# Designing a minibinder against a VapC family toxin

This site on a bacterial VapC family toxin, from a type II toxin-antitoxin system, poses a mixed chemical problem. Leucine, isoleucine and tyrosine side chains lie among asparagines, aspartates and lysines, so a binder has to cover greasy surface without stranding polar groups.

Target sequence: MKKYLLDTNTIIYALNKGFKFPNNEYLVSIITEIELFSYSNLTKKDEESLELALSKFQSIELTSNIKEETIKTRRKSKIKLPDSIIVATAIVQNATLVTSDKQLINSQIVETISLEQL

The starting binder had 92 residues: GEEEKEEWIRDLVETYQDIIAVRQDFIEALEAGEDVPNIALLHYIAQAEDMLETLDELDPPKDPALAAAVREVAARLRAALDKLRRFHAASQ

Structure prediction before any mutation:
């Protein structure tokens, strides 16, 4: 049993490819949830699809611990605020970040894998 | 310094090139008439807009080859964004 945090792009890519998630613990940040549900012209059908997909994942709130870790991450790197929150969430949750973003991978701030390696 | 800035920009360019390649695969699927989730189209439009804004706000690198690479990535992103927007408009 391993913990994985999914970034927004990974969730979208998985939906596009019909990816079947192996039996592990999957987390998403509240920031990712906000982003996914906030696109203009999002239809009711889109919302239903997102709700179904996200129902399999645990939503992680922006807690004080994650805030403090985000501050540390931003002091160490030039990572933009939303991504810093994602990285910080993975750190606080002891999760591996599932991402294809080379800036996040190359930063080596948190352990990363690609979706294909899952 | 300028060396650190240019290293960061090279990483950004590499990241954006990888994203564009995956986006081209998605666009090719759309052009072939494949059924794709609307949420992916909305996300990829938003992502391309955000990436272009980031490129527009860069402190330009002094290395001419890197400056050219930034311009090339921006041009490819604009082309992809135009196609994605047309597919979205046609699907409404």

All structures and effects described here are model predictions, untested by experiment. Each design was built on the best design so far and compared with it.

## 1. W8Y and L42Q

This pair was expected to hurt. Binder Tyr8 lay against target Lys78, as tryptophan had. In helix 2, Gln42 gained a hydrogen bond to the backbone of target Asn41 but gave up leucine's packing against target Leu42, and binder His88 left Asn41. The polar bond may have been poor compensation for hydrophobic contact.

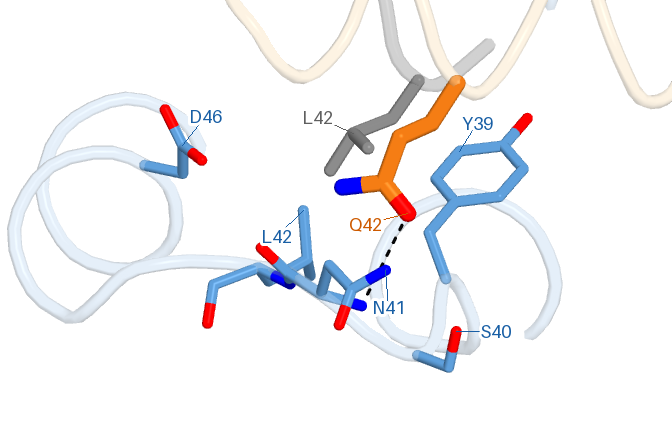
L42Q beside target Tyr39, Asn41 and Leu42, with the old side chain gray, the new one orange and the target blue. Only one of the repeated predictions is pictured each time, with dashes for its possible hydrogen bonds; the text counts only contacts that most of the models share.

## 2. N38K and I39L

These substitutions were expected to hurt badly. Early in helix 2, Asn38 had hydrogen-bonded to target Asp46, while Ile39 nestled against target Ile12, Tyr39 and Leu50. The variant could not be placed reliably on the target, so its contacts offered no explanation.

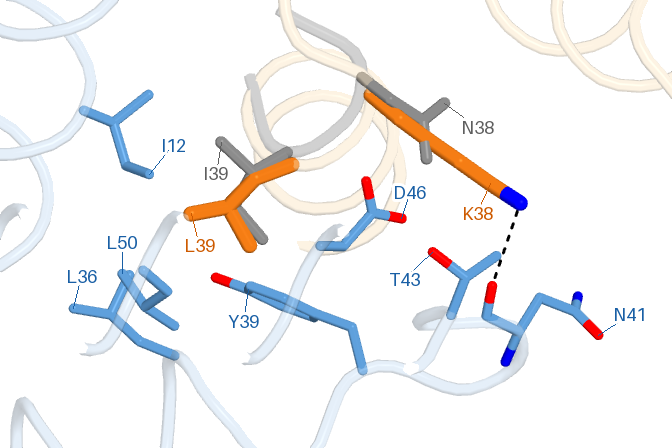
N38K and I39L near target Ile12, Tyr39, Asp46 and Leu50.

## 3. I39L and A40Y

A large penalty was expected here. Binder Leu39 kept isoleucine's partners. Ala40 had only grazed target Ile12, whereas Tyr40 pressed against Ile12, Leu15 and Asn16 and hydrogen-bonded to the backbone of the latter two. Meanwhile binder Thr15 lost its backbone bond to target Gln103, and binder Phe26 left Asn16. The bulky ring may have shifted the binder, though Leu39 could also be responsible.

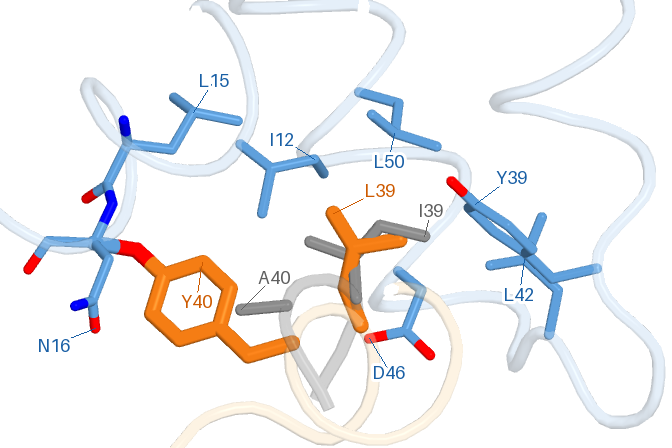
I39L and A40Y with target Ile12, Leu15, Asn16 and Tyr39.

## 4. E14D and Q47N

Shortening these side chains was expected to make little difference. Binder Glu14 lost its salt bridge to target Lys102, and Gln47 its hydrogen bond to target Asn9, with both replacements hardly reaching their partners. Apparently neither interaction was essential. The starting binder remained the best design so far.

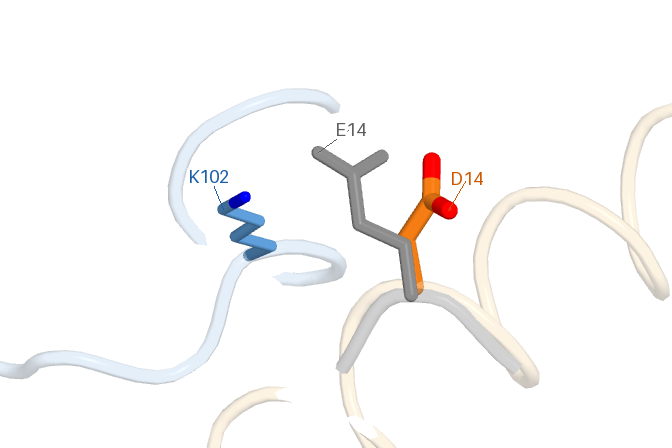
E14D next to target Lys102.

## 5. D18Q, V36A and I39N

Together, these were expected to hurt severely, and no dependable binding arrangement emerged. Binder Asp18 had formed a salt bridge with target Lys102, and loop residue Val36 had brushed target Asn16. Putting polar asparagine where Ile39 met the target's hydrophobic patch was a plausible cause, but was not tested alone.

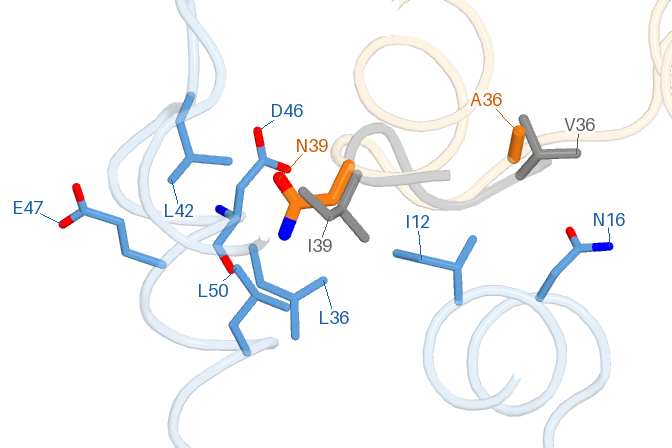
I39N and V36A, overlaid on the earlier design's pose, near target Ile12, Asn16 and Leu50.

## 6. W8R and R23M

These helix 1 substitutions were expected to help, and both were carried forward. Arg8 still lay against target Lys78, despite the like charges. Arg23 had skimmed target Asn9, and Met23 made no lasting contact. Binder Thr15 gained a hydrogen bond to target Asp101, which may have contributed, but the local contacts did not explain the gain.

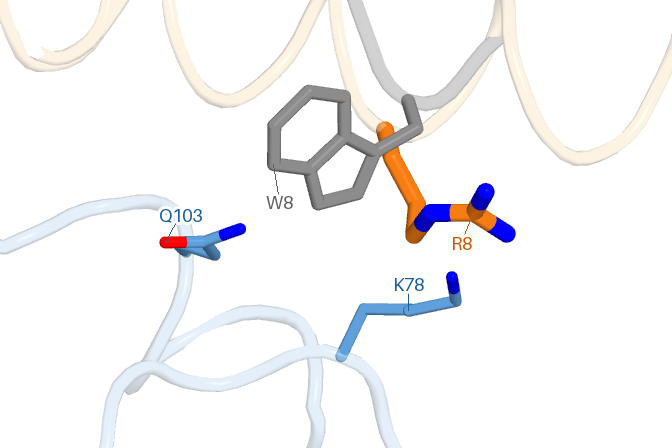
W8R near target Lys78 and Gln103.

## 7. I19M and Y44H

The combination was expected to hurt. Binder Tyr44 had covered target Ile12, which the smaller, more polar histidine no longer did, and Met19 lost isoleucine's faint touch on target Asn9. Binder Thr15 also left target Asp101, and binder Asp11 lost a hydrogen bond to target Asn106. Uncovering Ile12 may have been part of the cost.

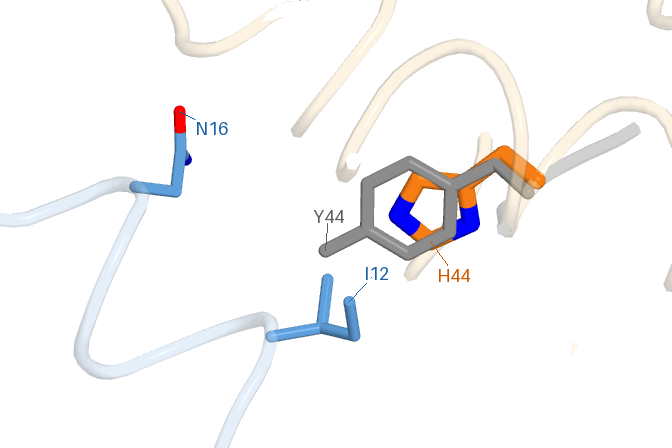
Y44H near target Ile12 and Asn16.

## 8. L12Q and A40L

This design was expected to hurt considerably. Binder Gln12 lost leucine's marginal contact with target Gln103. Leu40 now leaned on target Asn16, while binder Phe26 and Pro37 lost contact with it, and Thr15 lost its bond to target Asp101. As with tyrosine, a larger residue at binder position 40 may have crowded its neighbours.

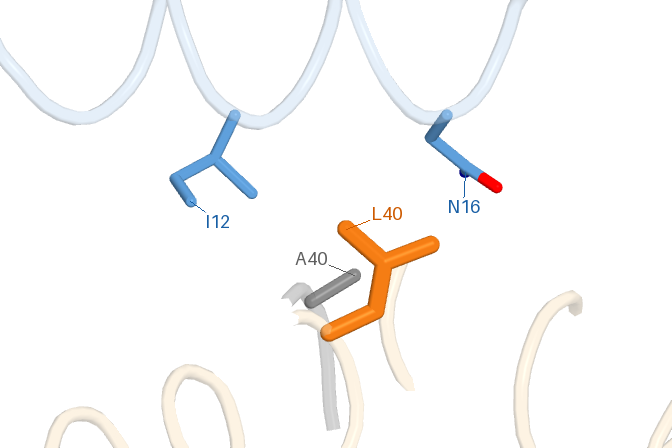
A40L beside target Ile12 and Asn16.

## 9. R8A and H43V

Both side chains shrank, and the change was expected to hurt. Binder Ala8 no longer reached target Lys78. In helix 2, Val43 still packed against target Ile12 and Tyr39, but could not make histidine's hydrogen bonds to Asn9 and Tyr39. Leaving those polar groups without their partner probably contributed.

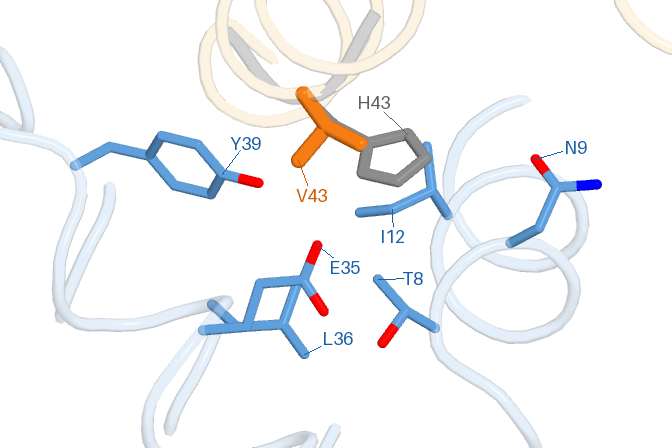
H43V among target Asn9, Ile12 and Tyr39.

## 10. T15N and T54D

This pair was expected to help and became part of the best design so far. Like threonine, binder Asn15 hydrogen-bonded to target Asp101 and the backbone of Lys102, but its packing moved from Asp101 to Lys102. In helix 2, Asp54 turned a hydrogen bond with target Lys80 into a salt bridge. That charge pairing may have outweighed the loss of Arg8's contact with target Lys78 and Asp11's with target Asn106.

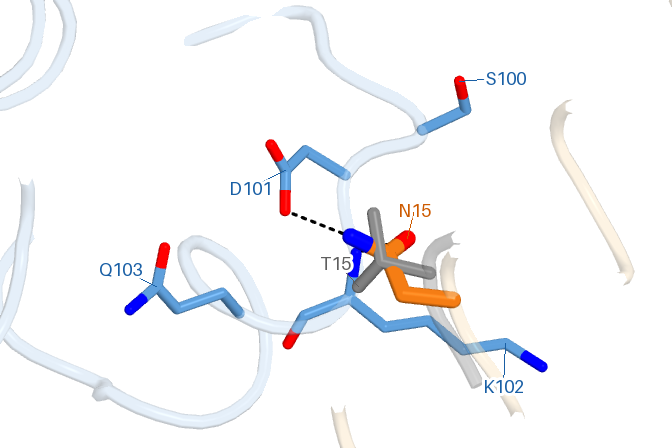
T15N alongside target Asp101, Lys102 and Gln103.

## 11. F26V, P37L and N38H

These were expected to help, and all three were kept. Binder Val26 gave up phenylalanine's contact with target Asn16. In the loop, Leu37 retained proline's packing against target Leu15 and Asn16 and added a backbone hydrogen bond to Asn16, plausibly because leucine has the backbone NH that proline lacks. His38 preserved the bond to target Asp46. Binder Ala40 also settled against Asn16, and Arg8 returned to target Lys78.

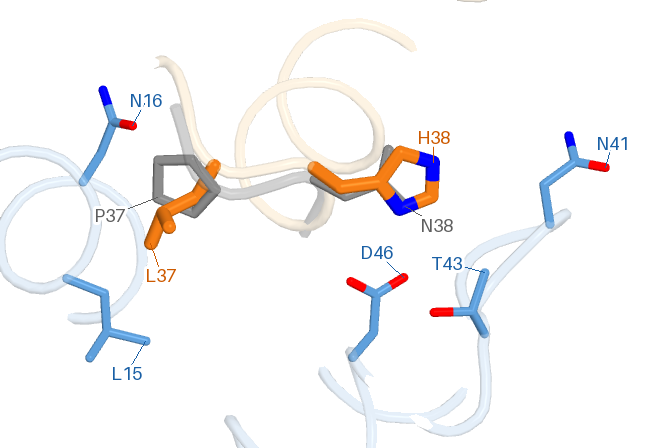
P37L and N38H near target Leu15, Asn16 and Asp46.

## 12. N15T and V22I

The expected effect was neutral, so neither substitution was kept. Binder Thr15 held the backbone bond to target Lys102, but only packed against Asp101 without hydrogen-bonding to it. Ile22 rested on target Tyr13 as valine had. Threonine's acceptability hinted that Asp54 had mattered more in design 10.

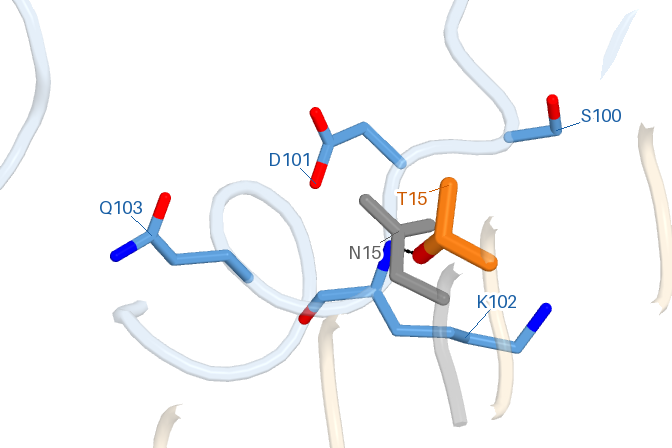
N15T beside target Asp101 and Lys102.

## 13. N15T and L42I

No appreciable change was expected from this pair either. Binder Thr15 behaved as in design 12, and Ile42 kept leucine's contacts with target Tyr39, Asn41 and Leu42. That surface seemed to accept either branched hydrophobic side chain.

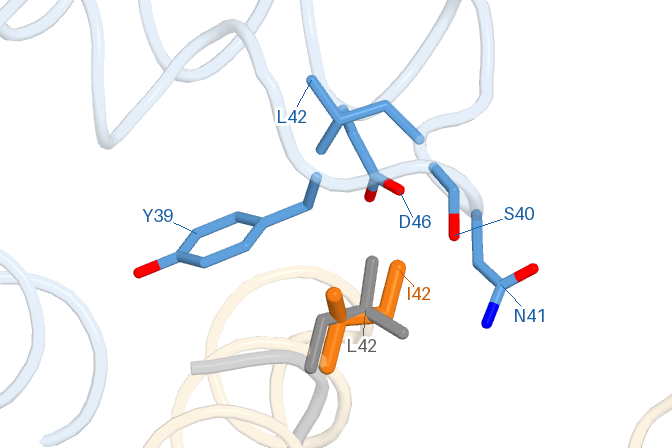
L42I against target Tyr39, Asn41 and Leu42.

## 14. L37T and H43R

These substitutions were expected to hurt greatly. Binder Thr37 kept the backbone bond to target Asn16 and added another hydrogen bond there, but lost leucine's packing on Leu15 and Asn16. Arg43 still bonded to target Asn9 and Tyr39, while binder Val22 left target Tyr13. Lost hydrophobic cover, or a long charged side chain beside target Ile12, could explain the result.

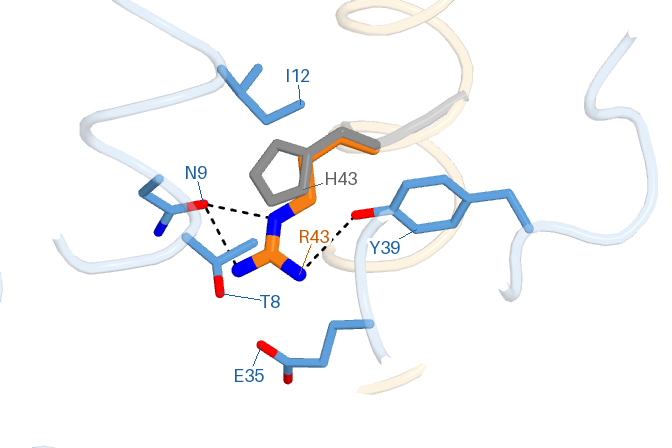
H43R among target Thr8, Asn9, Ile12 and Tyr39.

## 15. D18Q and H43W

This design was expected to hurt. Neutral Gln18 gave up the binder's Asp18 salt bridge to target Lys102. Trp43 kept a hydrogen bond to target Asn9 and reached Thr8, but lost both packing and bonding with Tyr39. Binder Arg8 and His88 also lost their contacts. Histidine's compact ring seemed better suited to bridging Asn9 and Tyr39, though the lost salt bridge may share the blame.

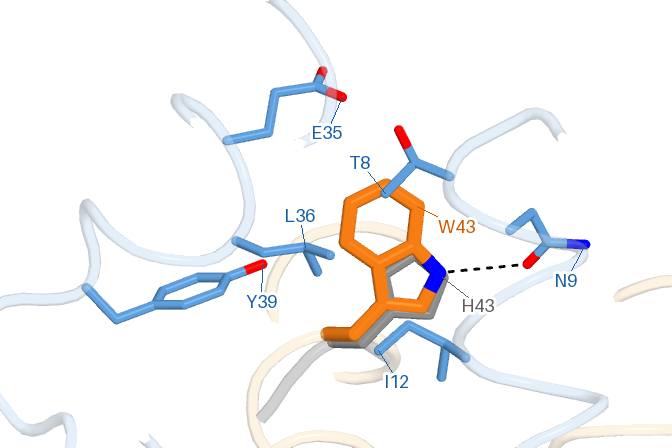
H43W near target Thr8, Asn9, Ile12 and Tyr39.

## 16. K5R, V22I and A48S

The expected effect was negligible, and none was retained. Binder positions 5 and 48 had no consistent target contact before or after, and Ile22 again matched valine's packing on target Tyr13.

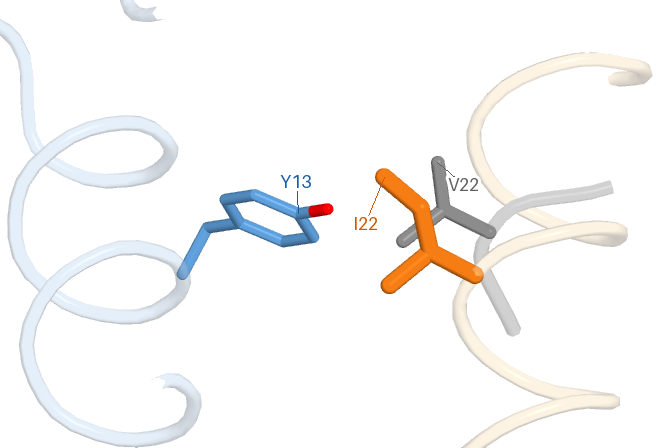
V22I against target Tyr13.

## The best design

Design 11 was the best overall, carrying W8R, T15N, R23M, F26V, P37L, N38H and T54D. It was predicted to be far better than the start, with a confidently modelled interface.

Its sequence: GEEEKEERIRDLVENYQDIIAVMQDVIEALEAGEDVLHIALLHYIAQAEDMLEDLDELDPPKDPALAAAVREVAARLRAALDKLRRFHAASQ

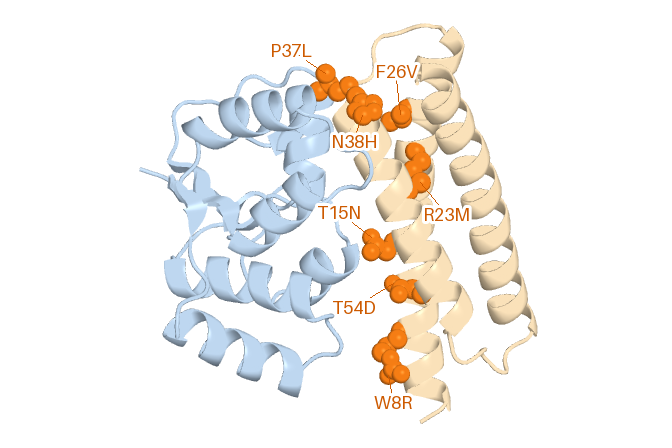
The whole complex, with the target pale blue, the binder pale orange and side chains differing from the start as orange spheres.

## What this target wants

The predictions favor a hydrophobic centre on binder helix 2: Ile39 against target Ile12, Tyr39 and Leu50, leucine or isoleucine at 42, and Tyr44 over target Ile12. Within it, they favor His43 bridging target Asn9 and Tyr39, and a small Ala40. Nearby, preferred residues were Leu37 against target Leu15 and Asn16, a hydrogen-bond donor such as His38 facing target Asp46, and valine or isoleucine at 22 on target Tyr13.

Around the edge, the predictions favor binder Asp18 and Asp54 opposite target Lys102 and Lys80, with asparagine or threonine at 15. They argue against enlarging binder position 40, replacing Ile39 or His43, or putting polar residues at 37, 42 or 44. Because substitutions always came in groups, these preferences remain inferences.